# Shaping a minibinder for a LuxR family regulator

The target is a LuxR family transcriptional regulator from Actinomycetes.

Target sequence: MLTCMDEQDAGTTRTAVLPSHPGWEEVRAVRAELLELAERVADDEVRDRLRAASRRLAAAGATPPGRAHRPRLSPRELDVLAQVALGCTNAEAAARLGLLPETVKSYLRSAMRKLDSHTRTAAVTTARHQGLLP

Starting minibinder: SNNSRGLLSFEDLMKLLMRIISRLMKIMEKMDDEDYADMEEAIYEVMEQLDSILKLIMRKIKKEKEENSA

Predicted starting complex, target first:
């Protein structure tokens, strides 16, 4: 399933090709679940943040704002890479950072993608070369 | 940890958010190529937002325990 941008095409609105792709179906399901959870949360601050997360996923099918698709590493991605550089497993990094191991795995994967690295060792080496880690 | 009518406990919400983060990671694995970079970026940002929410919830749970222990 391909996403179609219609700003230059003049033929359609901002409608993506209908997503039978598993990833699009899963994203829509997650978006709906976040909204449903938000309605079941009494705490205003938590509810607002859940709604904001849902809105960010809804915007993913549109042209996102910004000029680059690959921003610099986020603070959390750097935090995870720093723990990996110390030799931590994902579980050890998670414990030290107050994160879930699954969350550490996701940050590490994102950092590796942004650094164009296929291994965690290569990602650490690249990050050091770029001055992102000591 | 009870899903009673209309409201979730913070503990139950944390469990559900952890499952959502796991699902998002699996989605990213299926989209691991440049053709979906915008979607991957959005998923990454949402995962960071969910992590921030989990931290907020843990702080609120600690505050509740401190008030109950006083």
């Amino acid at each position: 399933m391909l996403t179609c941008m219609d700003e230059q095409d003049a033929g359609t609105t901002r409608t993506a090709v209908l997503p039978s792709h598993p990833g699009w179906e899963e994203v829509r399901a997650v978006r709906a679940e976040l909204l449903e959870l938000a309605e079941r949360v009494a705490d205003d601050e938590v509810r607002d943040r859940l709604r904001a997360a849902s809105r960010r996923l809804a915007a993913a099918g549109a042209t996102p704002p910004g000029r680059a698709h690959r921003p610099r590493l986020s603070p959390r991605e750097l935090d995870v890479l720093a723990q990996v550089a110390l030799g931590c497993t994902n579980a050890e990094a998670a414990a030290r950072l107050g994160l879930l191991p699954e969350t550490v795995k996701s940050y590490l994967r994102s950092a590796m993608r942004k650094l164009d690295s296929h291994t965690r060792t290569a990602a650490v080496t690249t990050a050091r070369h770029q001055g992102l880690l000591p | 940890s009870n899903n009673s009518r209309g409201l979730l406990s913070f503990e139950d919400l944390m469990k559900l958010l952890m499952r959502i983060i796991s699902r998002l990671m699996k989605i990213m694995e299926k989209m691991d190529d440049e053709d979906y970079a915008d979607m991957e970026e959005a998923i990454y940002e949402v995962m960071e937002q969910l992590d921030s929410i989990l931290k907020l919830i843990m702080r609120k749970i600690k505050k509740e325990k401190e008030e109950n222990s006083a």

All structures and effects here come from comparing computed predictions, not from measurements.

## Where the second helix meets the target

The first step makes Glu41Gln and Ala42Trp in the binder's second helix, where Glu41 grazes target Arg56 and Ala42 rests against target Ala60. Predicted binding is diminished, so the starting design remains the running best. Gln41 skims target Pro65 and Pro71, while Trp42 spreads across target Trp24, Ala59, Ala60, Pro64 and Pro65. The large ring may be hard to accommodate, though either substitution could be responsible.

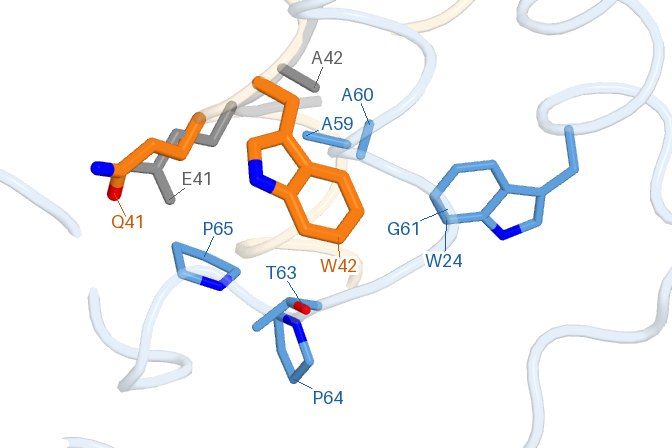
Ala42Trp and Glu41Gln near target Trp24, Ala60 and Pro65, with old side chains gray, new ones orange and target residues blue. Here and below, any dashes link polar atoms that lie close in one sampled model; only those that persist from model to model count as bonds in the text.

## The N-terminal loop

Gly6Ser changes a binder loop residue that only brushes target Arg40. The way I see it, this is a non-event for predicted binding, and it is not kept. The binder shifts its pose, and Ser6 finds no lasting partner, which suggests its hydroxyl has little to offer here.

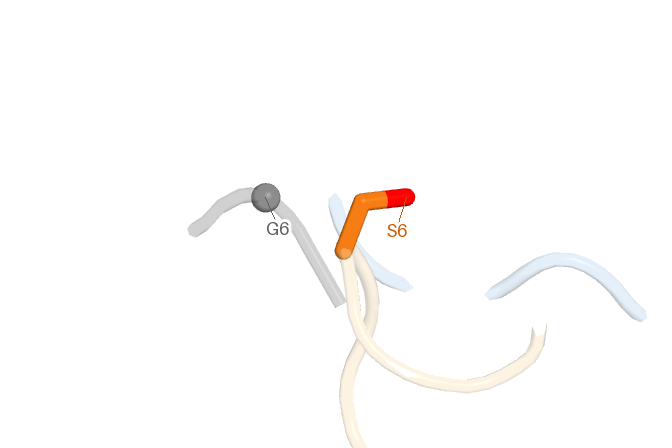
Gly6Ser, with the old binder laid onto the new pose and no target residue close enough to draw.

## Around target Tyr107

The next step pairs Tyr44Phe with Lys55Phe in the second helix. Tyr44 touches target Ser74, Glu77 and Tyr107 and hydrogen-bonds to Glu77, while Lys55 has no stable contact. Probably, going by the prediction, the pair leaves the binder holding the target more tightly. Both substitutions enter the running best.

Phe44 lies against target Ser106, Tyr107 and Ser110, and Phe55 covers target Gly98, Leu99 and Leu100. Binder Met47 also reaches target Thr103, and binder Glu48 meets target Leu99 and hydrogen-bonds to target Tyr107. Losing the hydroxyl may let ring 44 resettle, and phenylalanine plausibly suits the leucine patch better than a charged lysine does. The two contributions cannot be separated.

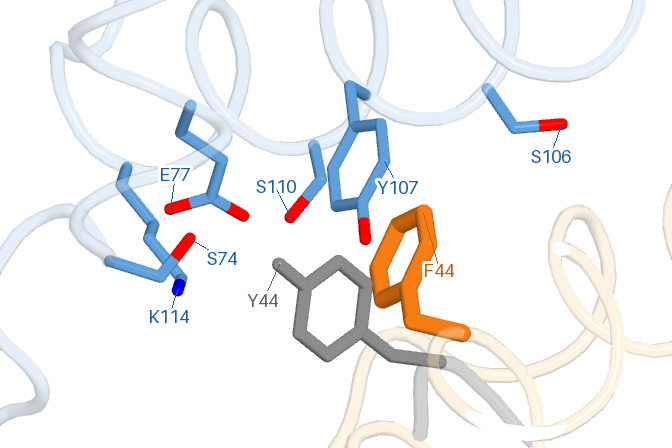
Tyr44Phe among target Ser74, Glu77, Ser106, Tyr107 and Ser110.

## Along the two helices

What is modeled in this case is Leu16Trp, at a first-helix residue that leans on target Leu37, and it appears to leave binding unaffected. Trp16 keeps that contact, adds target Glu33 and Glu36, and hydrogen-bonds to Glu33. Binder Arg19 gains a salt bridge to the same glutamate, while binder Leu17 loses target Leu50. The gains and losses may cancel, and Leu16 stays.

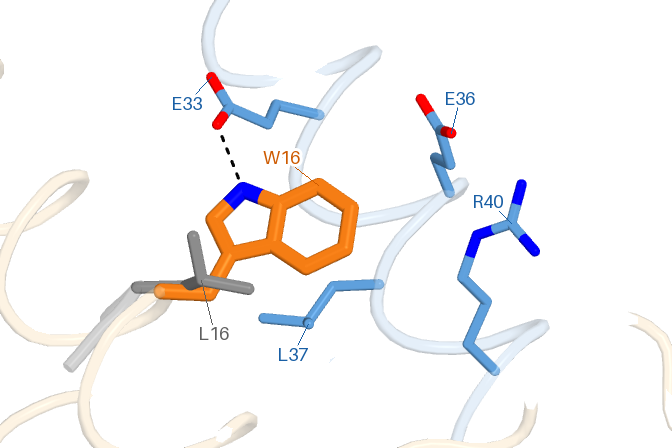
Leu16Trp beside target Glu33, Glu36, Leu37 and Arg40.

Here Ala42Tyr and Phe55Arg are examined together. In the running best, Ala42 lightly touches target Arg56 and Ala60, and Phe55 covers the target's Gly98 to Leu100 loop. Modeled binding is diminished, and both are dropped. The pose shifts, Tyr42 meets target Ala60 and Thr63, and binder Phe44 loses target Ser106 and Ser110. Arg55 ends up near target Arg76, so charge repulsion and lost hydrophobic contact are plausible causes, as is bulk at 42.

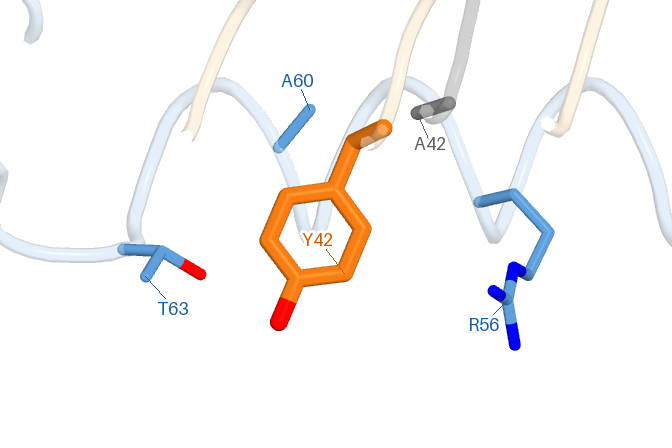
Ala42Tyr with target Arg56, Ala60 and Thr63.

Glu41Ile and Gln49Ser alter two second-helix residues that graze target Arg56, with Gln49 also skimming target Ala52 and Ala53. As I read the prediction, the pair is a loss for binding, and neither is kept. Ile41 has no steady partner, and Ser49 only just reaches target Ala53. Among several rearrangements, binder Glu40 loses its salt bridge to target Arg113, so the cost may be indirect.

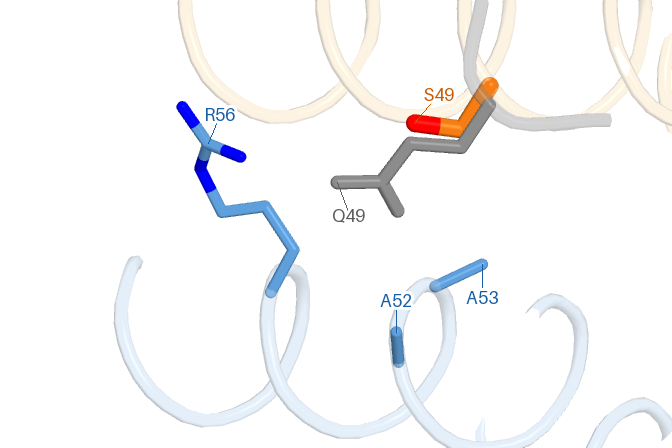
Gln49Ser near target Ala52, Ala53 and Arg56.

Leu16Ile returns to the binder leucine resting on target Leu37. In the model, it probably leaves binding just as tight, so the running best stands. Ile16 holds the same contact, binder Leu17 moves from target Leu50 to Leu37, and binder Asp38 gains a salt bridge with target Arg67. Position 16 seems to accept hydrophobic side chains of quite different shapes.

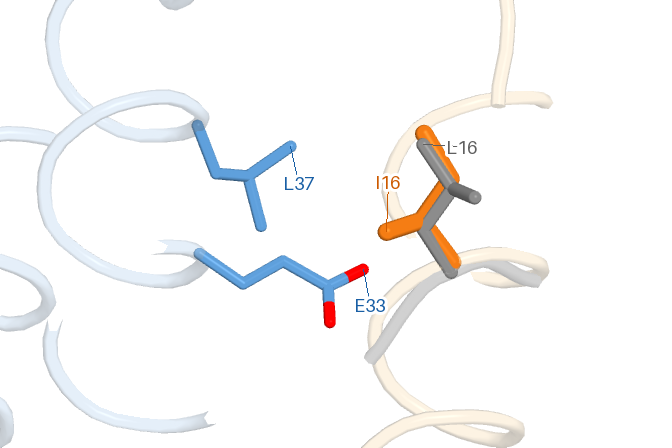
Leu16Ile next to target Glu33 and Leu37.

## From target Leu37 to Thr63

This step models Leu8Gly with Ile53Leu. In the binder's loop, Leu8 contacts target Leu37 and Arg40 and shares a backbone hydrogen bond with Arg40; in its second helix, Ile53 sits against target Arg49 and Leu50. The pair appears to leave predicted binding unaffected and is set aside. Gly8 loses its hold, as does binder Gly6, while Leu53 keeps both neighbors and adds target Val46. Either these loop contacts matter little or Leu53 compensates.

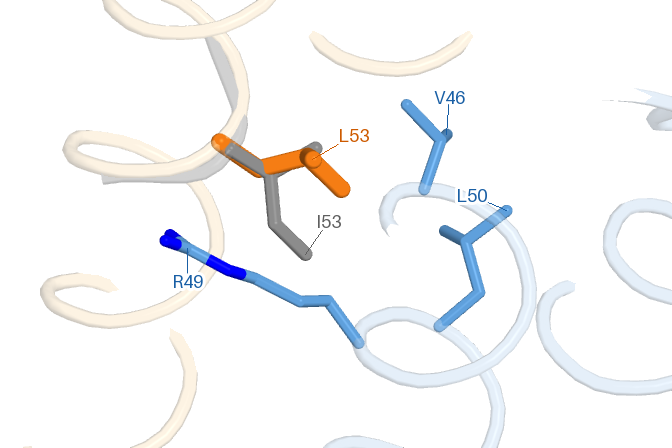
Ile53Leu against target Val46, Arg49 and Leu50.

Here Ala42Glu is examined alone, replacing the methyl group that grazes target Arg56 and Ala60. Predicted binding is diminished, and alanine stays. Glu42 presses against target Ala60 without forming a salt bridge to Arg56. Binder Val46 loses target Ala53, and binder Glu29 loses target Arg109. A preference for a small side chain would fit this result and both earlier pairs that enlarged position 42.

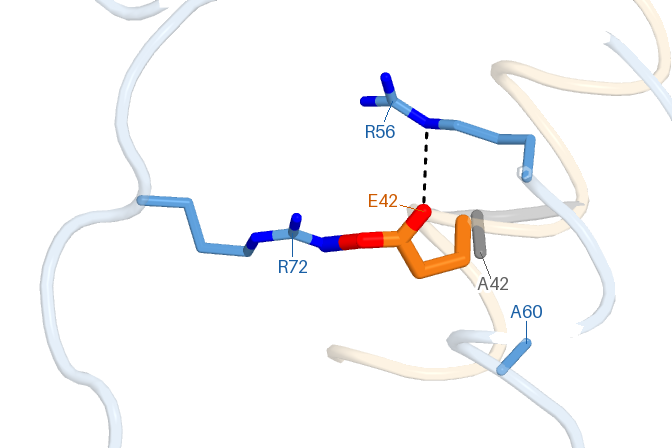
Ala42Glu near target Arg56, Ala60 and Arg72, with the old binder laid onto the new pose.

Leu7Glu puts a charge on a binder loop residue that lies against target Arg40. To my eye, it is a non-event for computed binding, and it is not carried forward. Glu7 makes only glancing contact with target Arg40 and Ala42, and forms no salt bridge. The leucine's packing apparently contributes little.

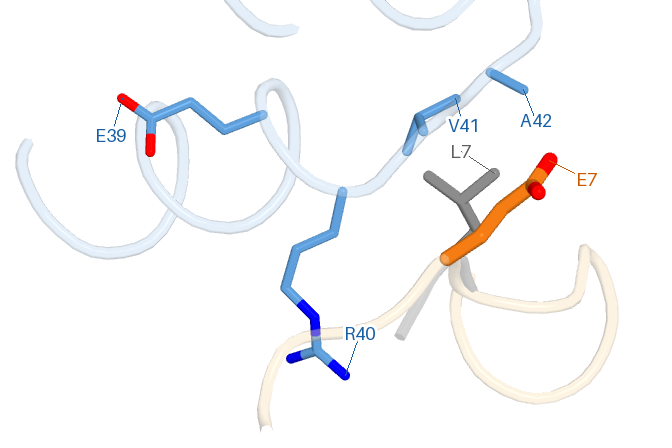
Leu7Glu beside target Glu39, Arg40, Val41 and Ala42.

Leu17Ala and Asp38Arg change one residue in each binder helix. Leu17 contacts target Leu50, and Asp38 contacts target Thr63. Probably, the modeled binder now holds the target less tightly, so the pair is discarded. Ala17 has no stable contact, and Arg38 merely brushes target Ala60, Thr63 and Pro64. From this step alone, either the lost packing or the reversed charge could be the cause.

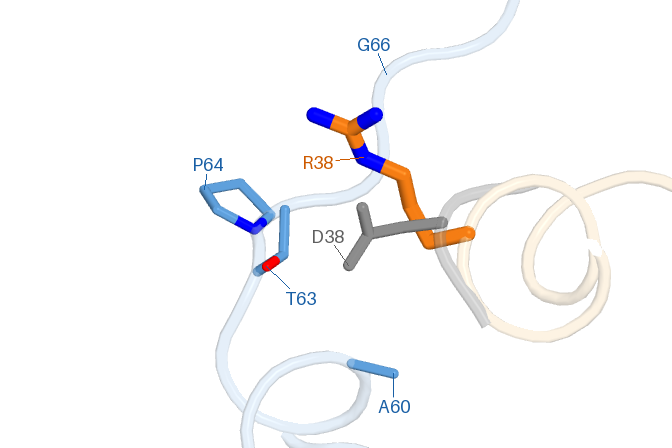
Asp38Arg near target Ala60, Thr63, Pro64 and Gly66.

What is modeled next is Leu17Ala by itself, again shortening the side chain that reaches target Leu50. It appears to leave binding unaffected and is not adopted. Ala17 again has no lasting contact, so that packing seems dispensable. This points to Asp38Arg, alone or in combination, as the source of the previous loss.

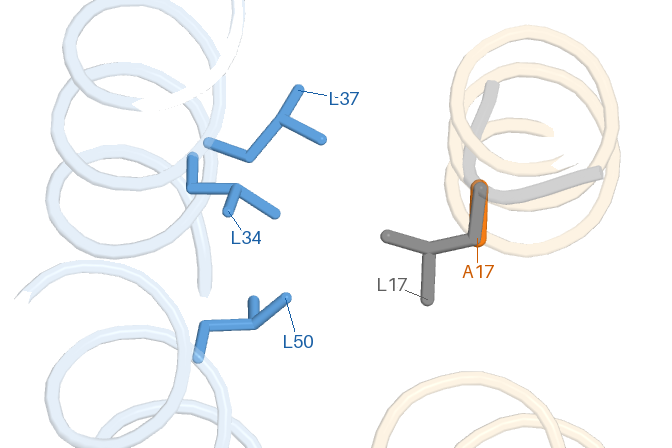
Leu17Ala with target Leu34, Leu37 and Leu50.

## Opposite target Arg56

Here Met18Ala and Glu45Gln are examined. Met18, in the first helix, grazes target Leu100, and Glu45, in the second, forms a salt bridge with target Arg56. Binding is predicted to be diminished, and neither is kept. Ala18 faintly touches target Thr103, Gln45 hydrogen-bonds to target Arg56, and binder Val46 loses target Ala53. A neutral amide may be a poor stand-in for the charge pair, although Met18Ala could contribute.

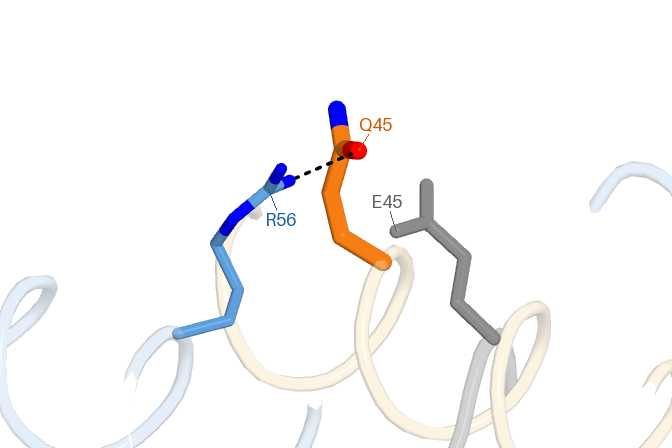
Glu45Gln facing target Arg56.

Glu45Lys, made alone, reverses the charge on the binder's side of that salt bridge. The way I see it, this is a loss for modeled binding, and glutamate stays. Lys45 still lies against target Arg56 but cannot pair with it. Binder Gln49 picks up a hydrogen bond to that arginine, while binder Glu40 and Glu48 lose their links to target Arg113 and Tyr107, respectively. Both replacements at 45 fit a preference for negative charge.

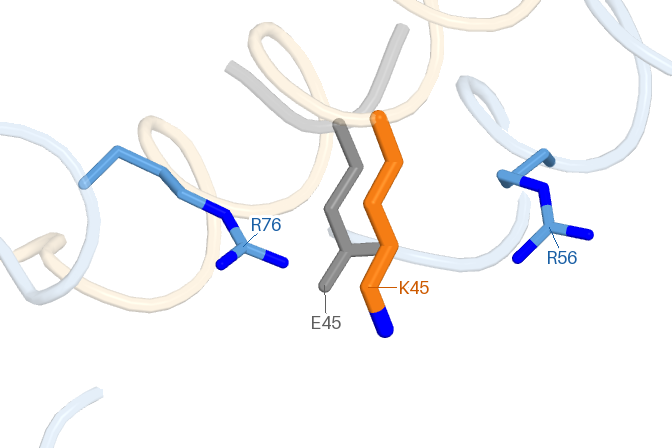
Glu45Lys with target Arg56 and Arg76.

## Around target Val41 and Arg49

Leu8Val and Leu13Tyr come together. Binder Leu8 touches target Leu37 and Arg40, with a backbone hydrogen bond to the latter, and Leu13, in the first helix, nestles against target Leu37 and Val41. The prediction is that binding is probably less tight, so both leucines remain.

Tyr13 keeps its neighbors and hydrogen-bonds to the backbone of target Arg40 and Val41. However, Val8 disengages, and binder Gly6, Phe10 and Leu17 lose contacts. Since losing Leu8 is tolerated in the earlier pair, the bulkier tyrosine may be unsettling this region, but no step isolates it.

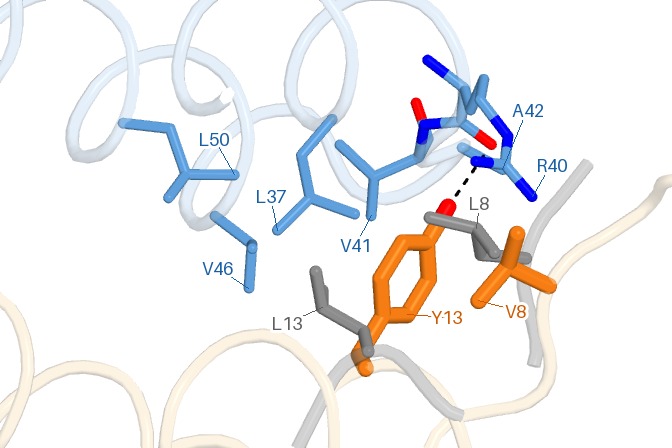
Leu13Tyr and Leu8Val around target Leu37, Arg40 and Val41.

The model now takes Ile53Val, which trims a carbon from the binder side chain touching target Arg49 and Leu50. It appears to leave predicted binding unaffected, and Ile53 stays. Val53 retains only target Arg49, while the binder's own Leu50 gains contact with target Leu34. Alongside the leucine variant, this suggests that position 53 accepts several aliphatic shapes.

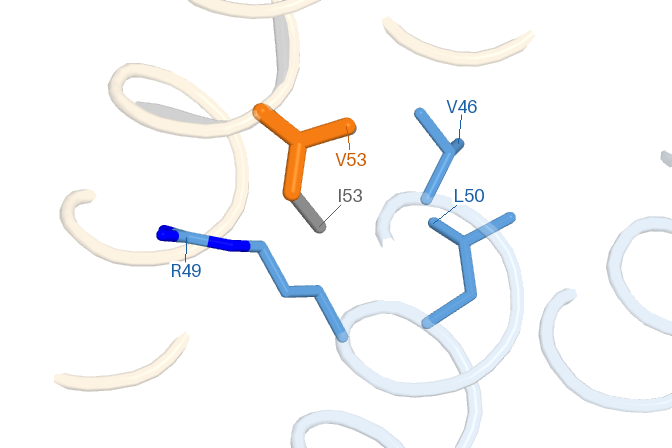
Ile53Val beside target Val46, Arg49 and Leu50.

## Along the target helix bearing Thr103 and Ser106

Here Met28Leu is examined, at a first-helix position with no steady hold on the target. Predicted binding is enhanced, and the substitution joins the running best. Leu28 only brushes target Ser106 and Arg109, so the contacts do not really explain the gain. Leucine is less flexible than methionine and may help steady the binder's helices.

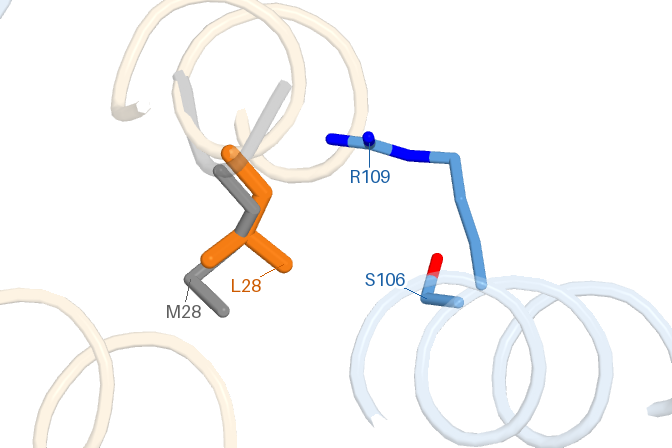
Met28Leu near target Ser106 and Arg109.

Ala37Tyr and Met47Lys both fall in the second helix, where Ala37 has no lasting target contact and Met47 rests on target Thr103. As I see it, the pair is a loss for predicted binding, and it is not kept. Tyr37 hydrogen-bonds to the backbone of target Arg67 and lies against target Arg70. Lys47 has no stable partner, and binder Glu48 loses its packing against target Tyr107. Putting a charge in place of the methionine may cost more than the tyrosine adds, though neither is tested alone.

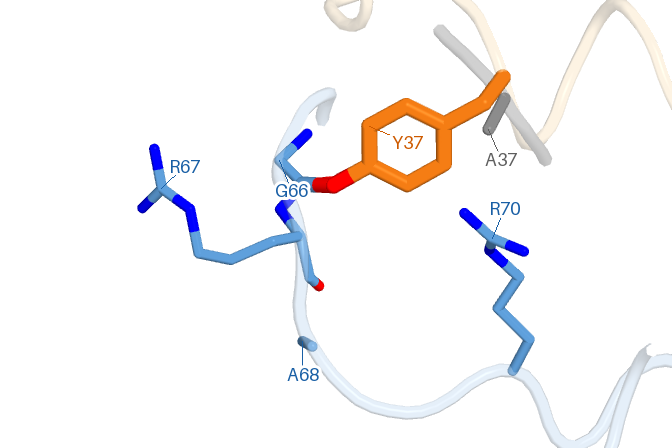
Ala37Tyr near target Gly66, Arg67, Ala68 and Arg70, with the old binder laid onto the new pose.

## The whole interface

The best design carries Met28Leu, Tyr44Phe and Lys55Phe. It is predicted to bind better than the start, and its interface is modeled with confidence.

Final sequence: SNNSRGLLSFEDLMKLLMRIISRLMKILEKMDDEDYADMEEAIFEVMEQLDSILFLIMRKIKKEKEENSA

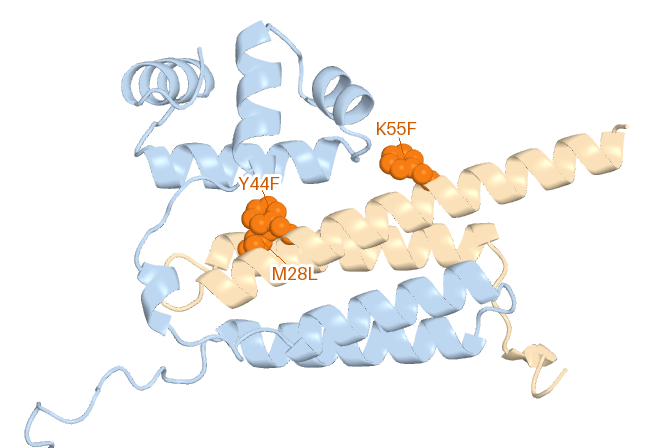
The final complex, with the target pale blue, the binder pale orange and the side chains changed by Met28Leu, Tyr44Phe and Lys55Phe as orange spheres.

The predictions favor a broad hydrophobic face edged with complementary charges. In the first helix, binder Leu13, Leu16, Ile20, Leu24 and Ile27 follow the target from Val27 to Val41. In the second, Val46, Ile53, Leu56 and Ile57 follow the target helix from Val46 to Leu57. Binder Arg23, Lys30 and Lys60 pair with acidic target residues, while Glu40, Glu45 and Glu48 pair with target Arg113, Arg56 and Arg76. Many of these positions are never varied, so their importance is inferred from the structure alone.

Among the binder positions tested, the predictions favor phenylalanines at 44 and 55, taken together, against target Tyr107 and the Leu99 and Leu100 patch. Single substitutions support leucine at 28, a small residue at 42 and a negative charge at 45. Positions 6, 7, 16, 17 and 53 tolerate the changes tried without benefiting.

The predictions argue against enlarging Ala42 or removing the charge of Glu45. More tentatively, because the evidence comes from pairs, they also disfavor tyrosine at 13 and positive charges at 38, 47 and 55.